The target is nucleoside 2-deoxyribosyltransferase.

Target sequence: MMKFYIAGPVSGQPNHNAEAFKSVADQITDSGNAALYTSLLPKGMSEPEYMKFAHAMLEVCDVVVLLPRWSMSEGATAEFHWAVKLGKKIVRQEHLPLIFRHWHKRDILLQEATQEVLGMVSGSRLNRQTSSVSHTNV

Starting minibinder sequence: SEEEEIELKYYEKYLKKVEKLAKLNPKAAKVFARLFERFRKEDNASIAEAYFIMTDVWKNIYNKLIEEKKKKQ

Predicted structure:
Amino acid sequence: MMKFYIAGPVSGQPNHNAEAFKSVADQITDSGNAALYTSLLPKGMSEPEYMKFAHAMLEVCDVVVLLPRWSMSEGATAEFHWAVKLGKKIVRQEHLPLIFRHWHKRDILLQEATQEVLGMVSGSRLNRQTSSVSHTNV
Amino acid sequence: SEEEEIELKYYEKYLKKVEKLAKLNPKAAKVFARLFERFRKEDNASIAEAYFIMTDVWKNIYNKLIEEKKKKQ
């Protein structure tokens, strides 16, 4: 399970862009992963307080997901630059289906790469130490 | 554009991972790069998407090579 932080425009959007955030959040949760975004937080806090929680979510997330028009939002742009400084994986929302679709291939690719790399190592004399000297008499 | 900035950033990250792997084992770096490009082509994945999936593959290869190198010491 991975944690995805959703960054996008909120201020100046109809209904605080809730439908766009929920749509992406549902895709993330339907894939068996966690969605983090500030509209999960209680209403009534100040903007600096919301930004403090957003910063914490950014620090703990594995991936930042960018909604459409994120670059037109001061908040989302700040979160993007902070995510870059934190070294977070950053993806656009339209690419999420490709990521989720290919998640199962990760294990297949991992095994294929491991076998090829181990084959390179096995072709050396370094593997002569494989031994069954632990023959137990019982 | 900022989209181009995202792709360029992930391409730089990818190249650094290939270089780090190559310093440890050049043939393993070639395997990783070939699988990365094959995945991009066959699945029509952006650099960021391929990086997301393949970073776990990189970590596994790297850790196994480090373990094998420690055994030689």
């Amino acid at each position: 399970m991975m944690k995805f932080y959703i960054a996008g425009p909120v201020s100046g959007q109809p209904n605080h862009n809730a439908e766009a955030f929920k749509s992406v959040a549902d895709q993330i949760t339907d894939s068996g992963n966690a969605a983090l975004y500030t509209s999960l937080l209680p209403k009534g806090m100040s903007e600096p307080e919301y930004m403090k929680f957003a910063h914490a979510m950014l620090e703990v997330c594995d991936v930042v997901v960018l909604l459409p028009r994120w670059s037109m939002s001061e908040g989302a742009t700040a979160e993007f630059h902070w995510a870059v400084k934190l070294g977070k994986k950053i993806v656009r929302q339209e690419h999420l289906p490709l990521i989720f679709r290919h998640w199962h291939k990760r294990d297949i690719l991992l095994q294929e790469a491991t076998q090829e790399v181990l084959g390179m190592v096995s072709g050396s004399r370094l593997n002569r130490q494989t031994s069954s000297v632990s023959h137990t008499n019982v | 554009s900022e989209e181009e900035e995202i792709e360029l950033k992930y391409y730089e990250k990818y190249l650094k991972k290939v270089e780090k792997l190559a310093k440890l084992n050049p043939k393993a770096a070639k395997v990783f790069a070939r699988l990365f490009e094959r995945f991009r082509k066959e699945d029509n994945a952006s650099i960021a998407e391929a990086y997301f999936i393949m970073t776990d593959v990189w970590k596994n290869i790297y850790n196994k090579l480090i373990e094998e190198k420690k055994k030689k010491q």

Every structure and outcome here is a computational prediction, not a laboratory measurement.

The first variant applies Tyr10Phe/Ala48Gly to the starting binder. Neither original residue, in helices 1 and 3 respectively, keeps steady contact with the target. Does the pair help or hurt predicted binding?

Result: Neither. The replacements make no lasting contact either, which probably explains the tie. The starting design remains the template, the best design so far, on which each variant is built and against which it is judged.

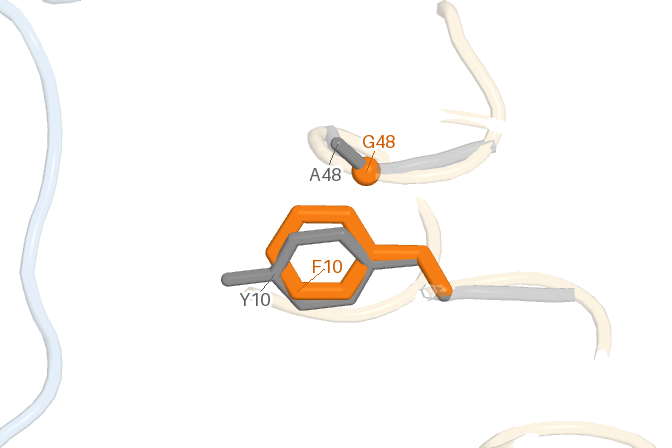
Tyr10Phe/Ala48Gly, with the old binder overlaid on the new pose, old side chains in gray and new in orange; target residues, blue in close-ups, are too distant to appear. Only one of the repeated predictions is pictured each time, with dashes for its possible hydrogen bonds; only those that persist from model to model count as bonds in the text.

Binder Ser46 sits in a loop without a steady partner, while Phe52 in helix 3 rests against target Lys89, Ile99 and Trp103. Is Ser46His/Phe52Asp bad news for predicted binding?

Result: No, neither good nor bad, so the template stays. Neither new residue engages the target, and the pose shifts, bringing binder Val31 against target Met120. The contacts do not explain why losing the ring costs so little.

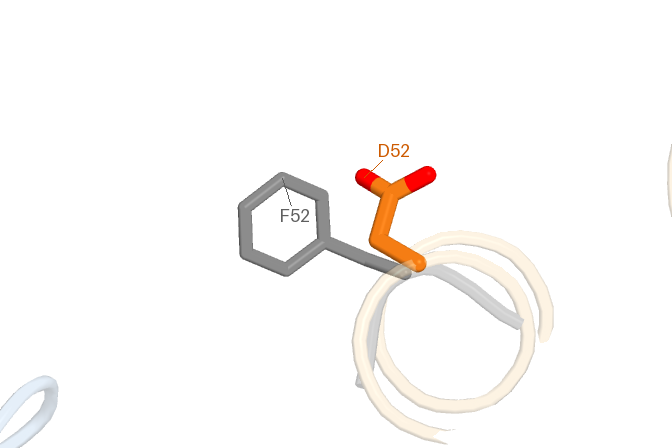
Phe52Asp, with the old binder overlaid on the new pose and no target residue near enough to draw.

Next door, binder Ile53 nestles against target His102, Trp103 and Arg106. Is Ile53Leu a neutral change for predicted binding?

Result: No, it is detrimental, and the edit is dropped. The variant has no reliable pose from which to read contacts. Leucine matches isoleucine in size but branches farther from the backbone, so this spot may be sensitive to shape.

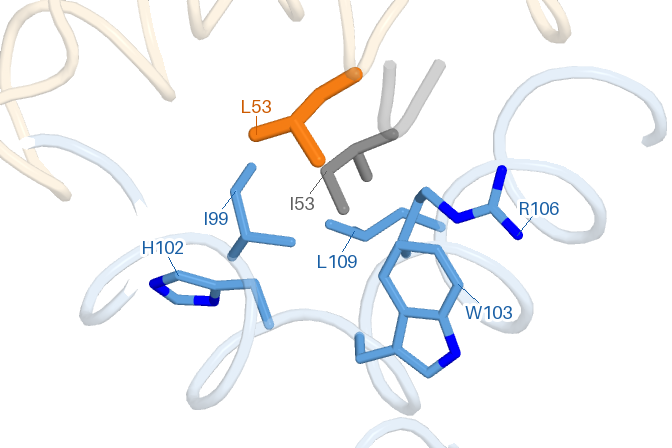
Ile53Leu among target Ile99, His102, Trp103, Arg106 and Leu109.

Farther along helix 3, binder Asn60 touches target Leu110 and hydrogen-bonds to Thr114, while binder Glu68 lies against target Val121. Is Asn60Glu/Glu68Tyr predicted to strengthen or weaken binding?

Result: It is predicted to strengthen it, and this variant becomes the template. The pose shifts, Glu60 keeps the asparagine's partners, and Tyr68 reaches target Leu118 as well as Val121. A ring plausibly suits that nonpolar patch better than a carboxylate, though neither edit can take sole credit.

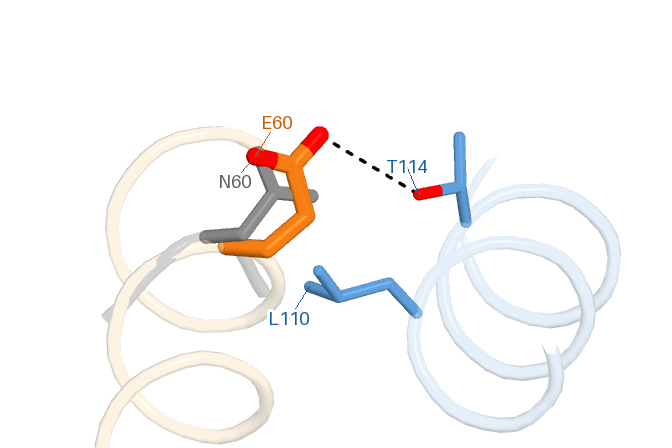
Asn60Glu beside target Leu110 and Thr114, with the old binder overlaid on the new pose.

In helix 1, binder Lys9 has no steady hold on the target. Should we expect Lys9Leu to improve, impair or maintain binding?

Result: It likely improves it, and the edit joins the template. Leu9 meets target Phe80, and in the shifted pose binder Glu2 hydrogen-bonds to the backbone of target Arg69 and Trp70. A nonpolar side chain here seems to help helix 1 settle against the target, so the benefit may extend beyond leucine's own contact.

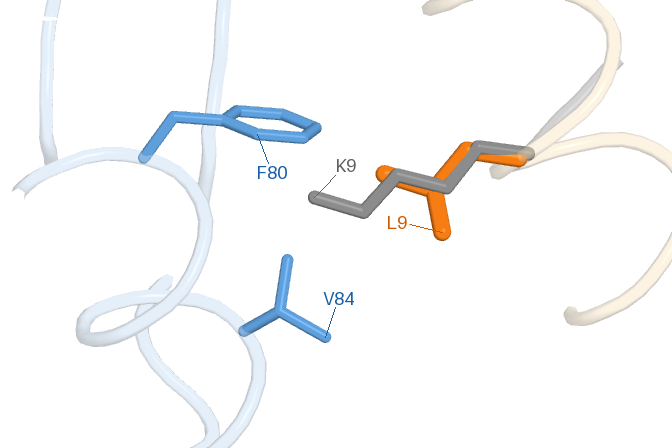
Lys9Leu near target Phe80 and Val84, with the old binder overlaid on the new pose.

Binder Lys72, at the end of helix 3, also lacks a regular partner on the target. Does Lys72Gln help or hurt predicted binding?

Result: Neither, and the template keeps its lysine. Glutamine forms no persistent contact, suggesting that the charge here matters little.

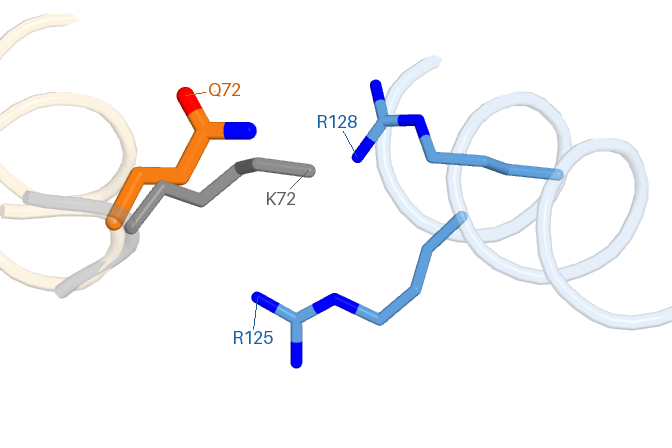
Lys72Gln with target Arg125 and Arg128.

Binder Glu2 now hydrogen-bonds to the backbone of target Arg69, Trp70 and Ser71, and to the serine's side chain. Binder Phe52 sits in a pocket of target Met2, Phe4, Val63, Lys89, Val91, Ile99 and Trp103. Is Glu2Asn/Phe52Trp bad news for predicted binding?

Result: Yes, very bad news, and the template is unchanged. Asn2 loses the hydrogen bonds, and its helix 1 neighbors lose contacts too. Trp52 gains a hydrogen bond to the backbone of target Ile90 but gives up Met2, Phe4, Val91 and Trp103. Asparagine may be too short, tryptophan too bulky, or both.

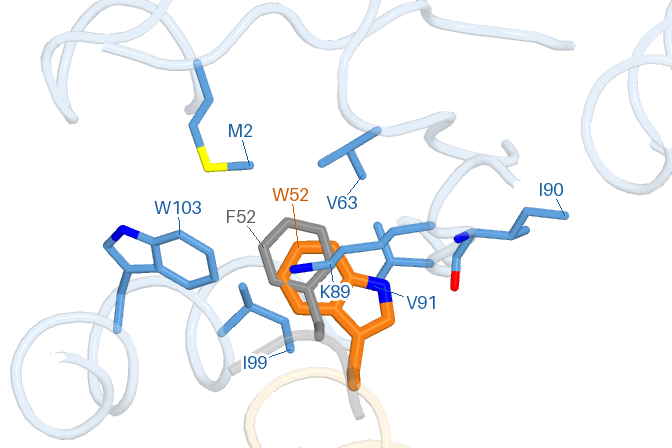
Phe52Trp among target Met2, Val63, Lys89, Ile90, Val91, Ile99 and Trp103.

Binder Ile61, in helix 3, leans on target Ala113 and Val117. Is Ile61Phe neutral as far as predicted binding goes?

Result: No, it is beneficial, and Phe61 enters the template. The ring keeps those partners and adds target Thr114, probably covering this face of the target helix more fully. Elsewhere, binder Asp56 gains a salt bridge to target Lys89, while binder Glu5 replaces Leu9 against target Phe80.

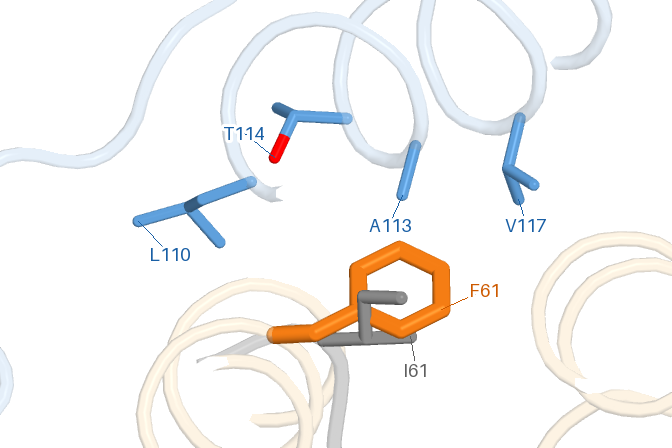
Ile61Phe facing target Leu110, Ala113, Thr114 and Val117.

With binder Phe61 spanning target Ala113, Thr114 and Val117, its neighbor Tyr62 has no stable contact across the interface. Is Phe61Ala/Tyr62Val predicted to strengthen or weaken binding?

Result: It is predicted to weaken it greatly, so both edits are discarded. Ala61 reaches only target Ala113, and Val62 merely grazes target Val117. Losing the ring's coverage is the likely cause, although the edit at position 62 may contribute.

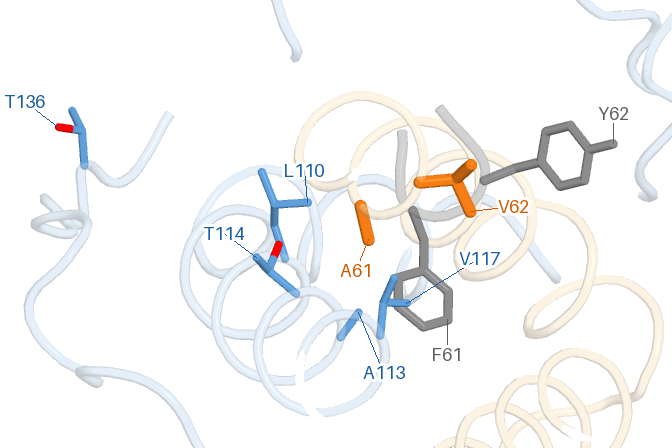
Phe61Ala/Tyr62Val with target Leu110, Ala113, Thr114, Val117 and Thr136.

Lys72Gln comes up again on the updated template, where binder Lys72 still has no steady target contact. Is it expected to improve, impair or maintain binding?

Result: It likely maintains it, and the template stands. Gln72 again finds no lasting partner, as expected of a position outside the interface.

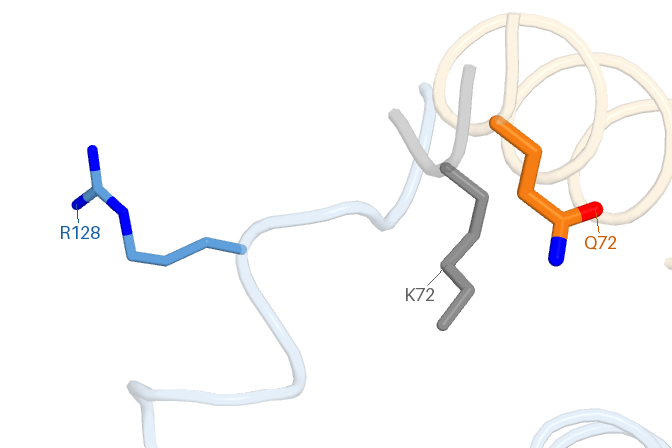
Lys72Gln with target Arg128.

Binder Glu5, in helix 1, touches target Phe80. In helix 2, binder Asp43 lies against target His102 and forms a salt bridge with Lys105. Does Glu5Ile/Asp43Asn help or hurt predicted binding?

Result: It helps, and both edits pass into the template. Ile5 settles against target Trp70, binder Leu9 regains target Phe80, and Asn43 hydrogen-bonds to target His102 and Lys105. The gain could come from a greasier helix 1 facing aromatic residues, from the new hydrogen bonds, or from both.

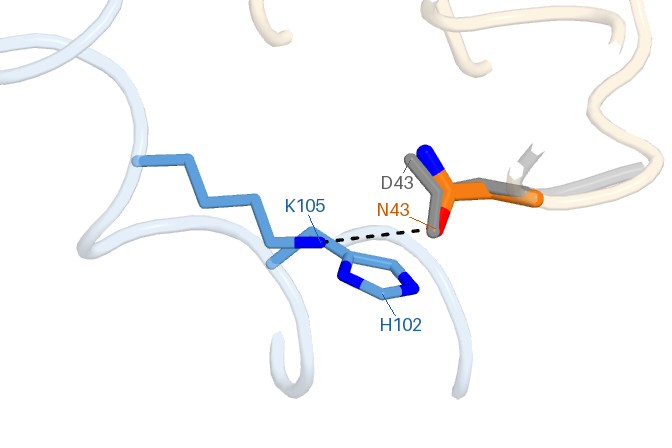
Asp43Asn beside target His102 and Lys105.

Near the tip of helix 1, binder Glu2 still holds its hydrogen bonds to target Arg69, Trp70 and Ser71. Is Glu2Trp bad news for predicted binding?

Result: Yes, it is bad news, and Glu2 stays. Tryptophan touches target Trp70, Ser71 and Phe80 but makes none of those bonds, and binder Ile5, Ile6 and Leu9 all lose some packing. This site appears to prefer a carboxylate that can accept hydrogen bonds, which also fits the earlier variant carrying Asn2.

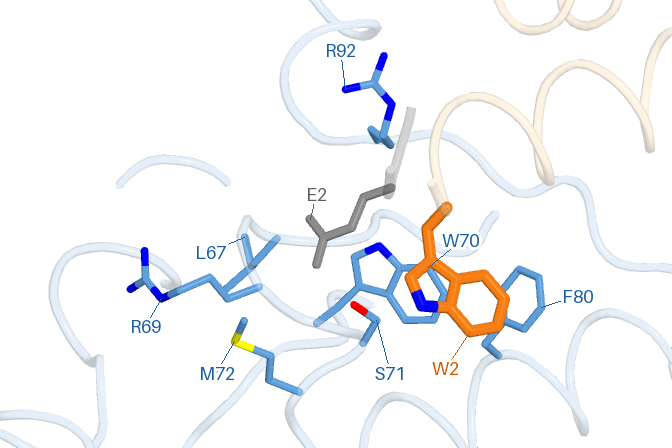
Glu2Trp among target Leu67, Arg69, Trp70, Ser71, Met72, Phe80 and Arg92.

Back in helix 3, binder Phe61 covers target Ala113, Thr114 and Val117, while binder Lys71 has no regular partner. Is Phe61Trp/Lys71Gln a neutral change for predicted binding?

Result: No, it is detrimental, and the template is retained. Trp61 picks up target Leu110 but loses Thr114, which also slips away from binder Lys64. With isoleucine and the alanine variant also trailing, phenylalanine looks like the best fit of those tried, though Lys71Gln is not tested alone.

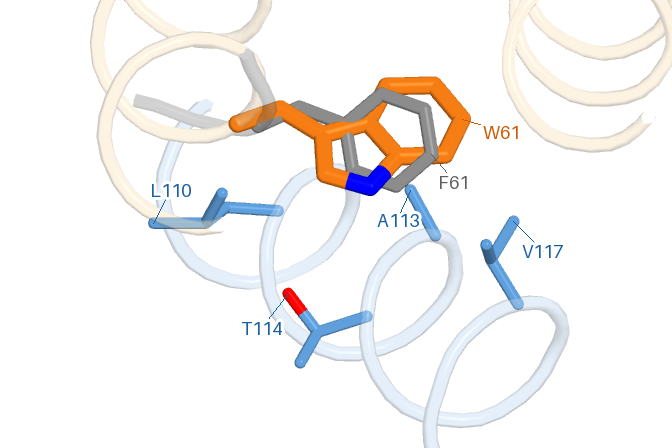
Phe61Trp facing target Leu110, Ala113, Thr114 and Val117.

Binder Lys13 in helix 1 and Glu67 in helix 3 both lack sustained target contact. Is Lys13Leu/Glu67Arg predicted to strengthen or weaken binding?

Result: Neither; predicted binding stays about the same, and the edits are not kept. Leu13 and Arg67 are equally unengaged, which probably explains why removing one charge and reversing another has so little effect.

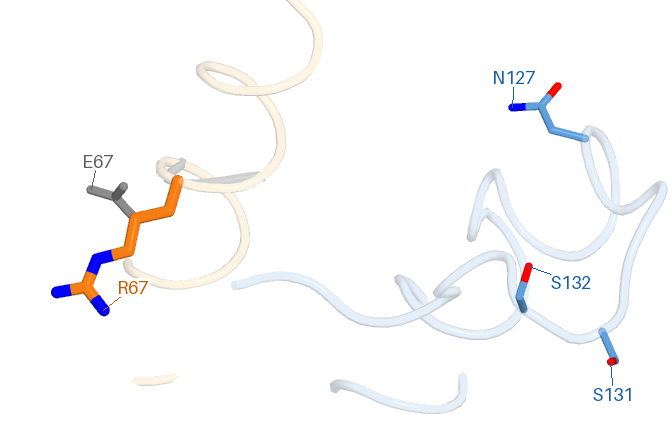
Glu67Arg with target Asn127, Ser131 and Ser132.

In helix 2, binder Lys27 hydrogen-bonds to the backbone of target Glu116 and rests on Val117. Binder Lys69, in helix 3, has no steady partner. Should we expect Lys27Leu/Lys69Leu to improve, impair or maintain binding?

Result: It likely impairs it, so both lysines remain. Leu27 touches target Met120 instead, and Leu69 only brushes target Val121. Leucine's side chain cannot donate the lost hydrogen bond, which may explain part of the decline. The salt bridge from binder Glu3 to target Arg92 also disappears.

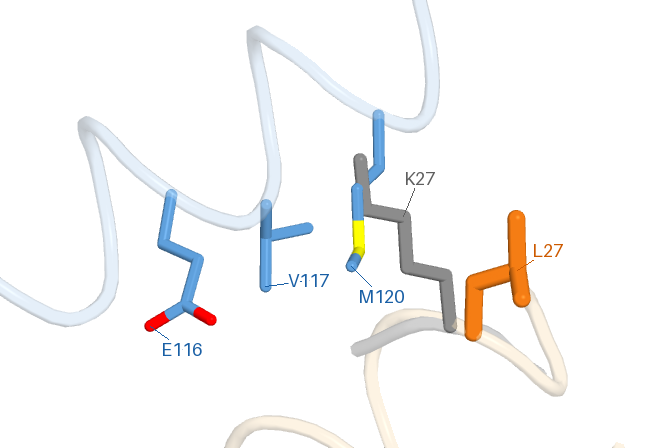
Lys27Leu near target Glu116, Val117 and Met120.

Binder Phe32, in helix 2, makes no consistent target contact, and Thr55, in helix 3, just skims target Lys89. Does Phe32His/Thr55Glu help or hurt predicted binding?

Result: Neither, so the template carries on. His32 stays uninvolved, and Glu55 remains at the fringe of target Lys89. Opposite charges nearby are apparently not enough to secure a salt bridge.

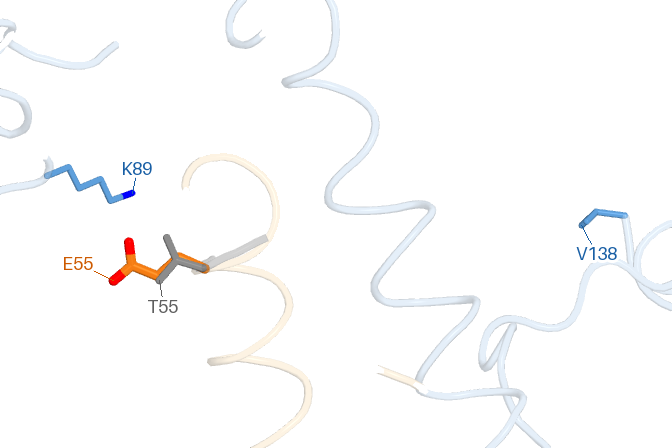
Thr55Glu with target Lys89 and Val138.

Binder Tyr10 now lies against target Ile90 and hydrogen-bonds to its backbone, while binder Tyr68 touches target Leu118. Is Tyr10Glu/Tyr68Lys neutral as far as predicted binding goes?

Result: Yes, neutral, and the template keeps both tyrosines. Glu10 hardly reaches Ile90, but Lys68 preserves the Leu118 contact, suggesting that a ring is not essential there. Binder Lys13 gains a hydrogen bond to the backbone of target Lys88, perhaps offsetting losses that include the salt bridge from binder Glu3 to target Arg92.

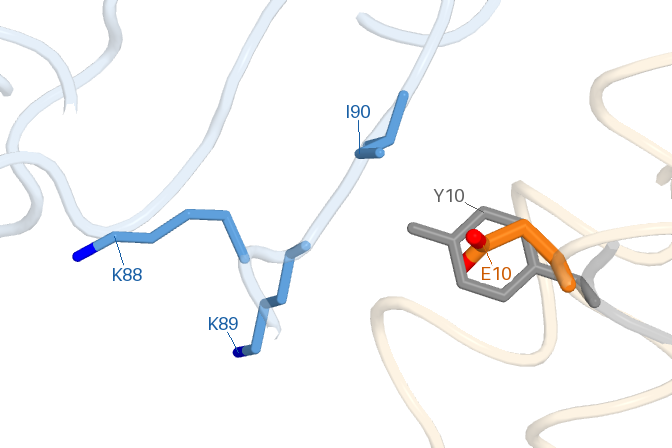
Tyr10Glu beside target Lys88, Lys89 and Ile90.

The best design overall carries Glu5Ile/Lys9Leu/Asp43Asn/Asn60Glu/Ile61Phe/Glu68Tyr. It is predicted to bind far better than the starting design, with a confidently modelled interface.

Final sequence: SEEEIIELLYYEKYLKKVEKLAKLNPKAAKVFARLFERFRKENNASIAEAYFIMTDVWKEFYNKLIEYKKKKQ

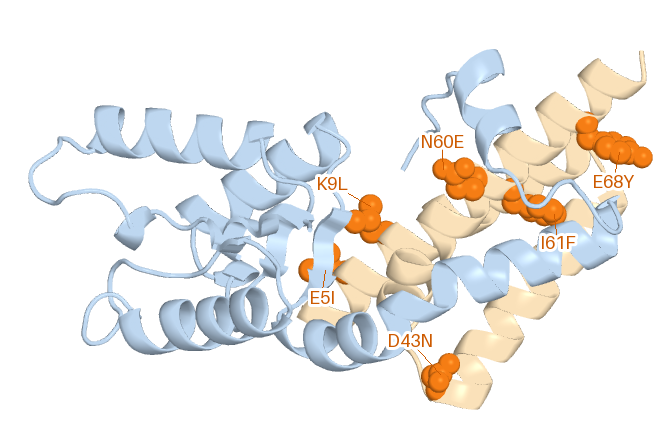
The final complex, with the target in pale blue, the binder in pale orange and side chains that differ from the start as orange spheres.

Against this target, the predictions favor a binder that engages with all three helices. On helix 1, they favor glutamate at position 2 to hydrogen-bond with target Arg69 through Ser71, followed by nonpolar side chains at 5, 6 and 9 against target Trp70 and Phe80. On helix 2, the favored design supplies polar partners: Lys27 for the backbone of target Glu116, Asn43 for target His102 and Lys105, and the unedited Arg34 and Arg38 for target Glu116 and Glu112.

On helix 3, the clearest preferences are isoleucine at 53, beside target His102 and Trp103, and phenylalanine at 61, across target Ala113, Thr114 and Val117. Binder Glu60 and Tyr68 help as a pair, though lysine appears tolerated at 68. Binder Phe52 fills a largely nonpolar pocket, but its importance is less certain because an early variant loses it at no evident cost.

The predictions argue against tryptophan at binder position 2 and leucine at 53. On the less direct evidence of paired edits, they also disfavor alanine or tryptophan at 61, Asn2 with Trp52, and leucines at 27 and 69. Edits that neither make nor break a target contact generally leave predicted binding where it is.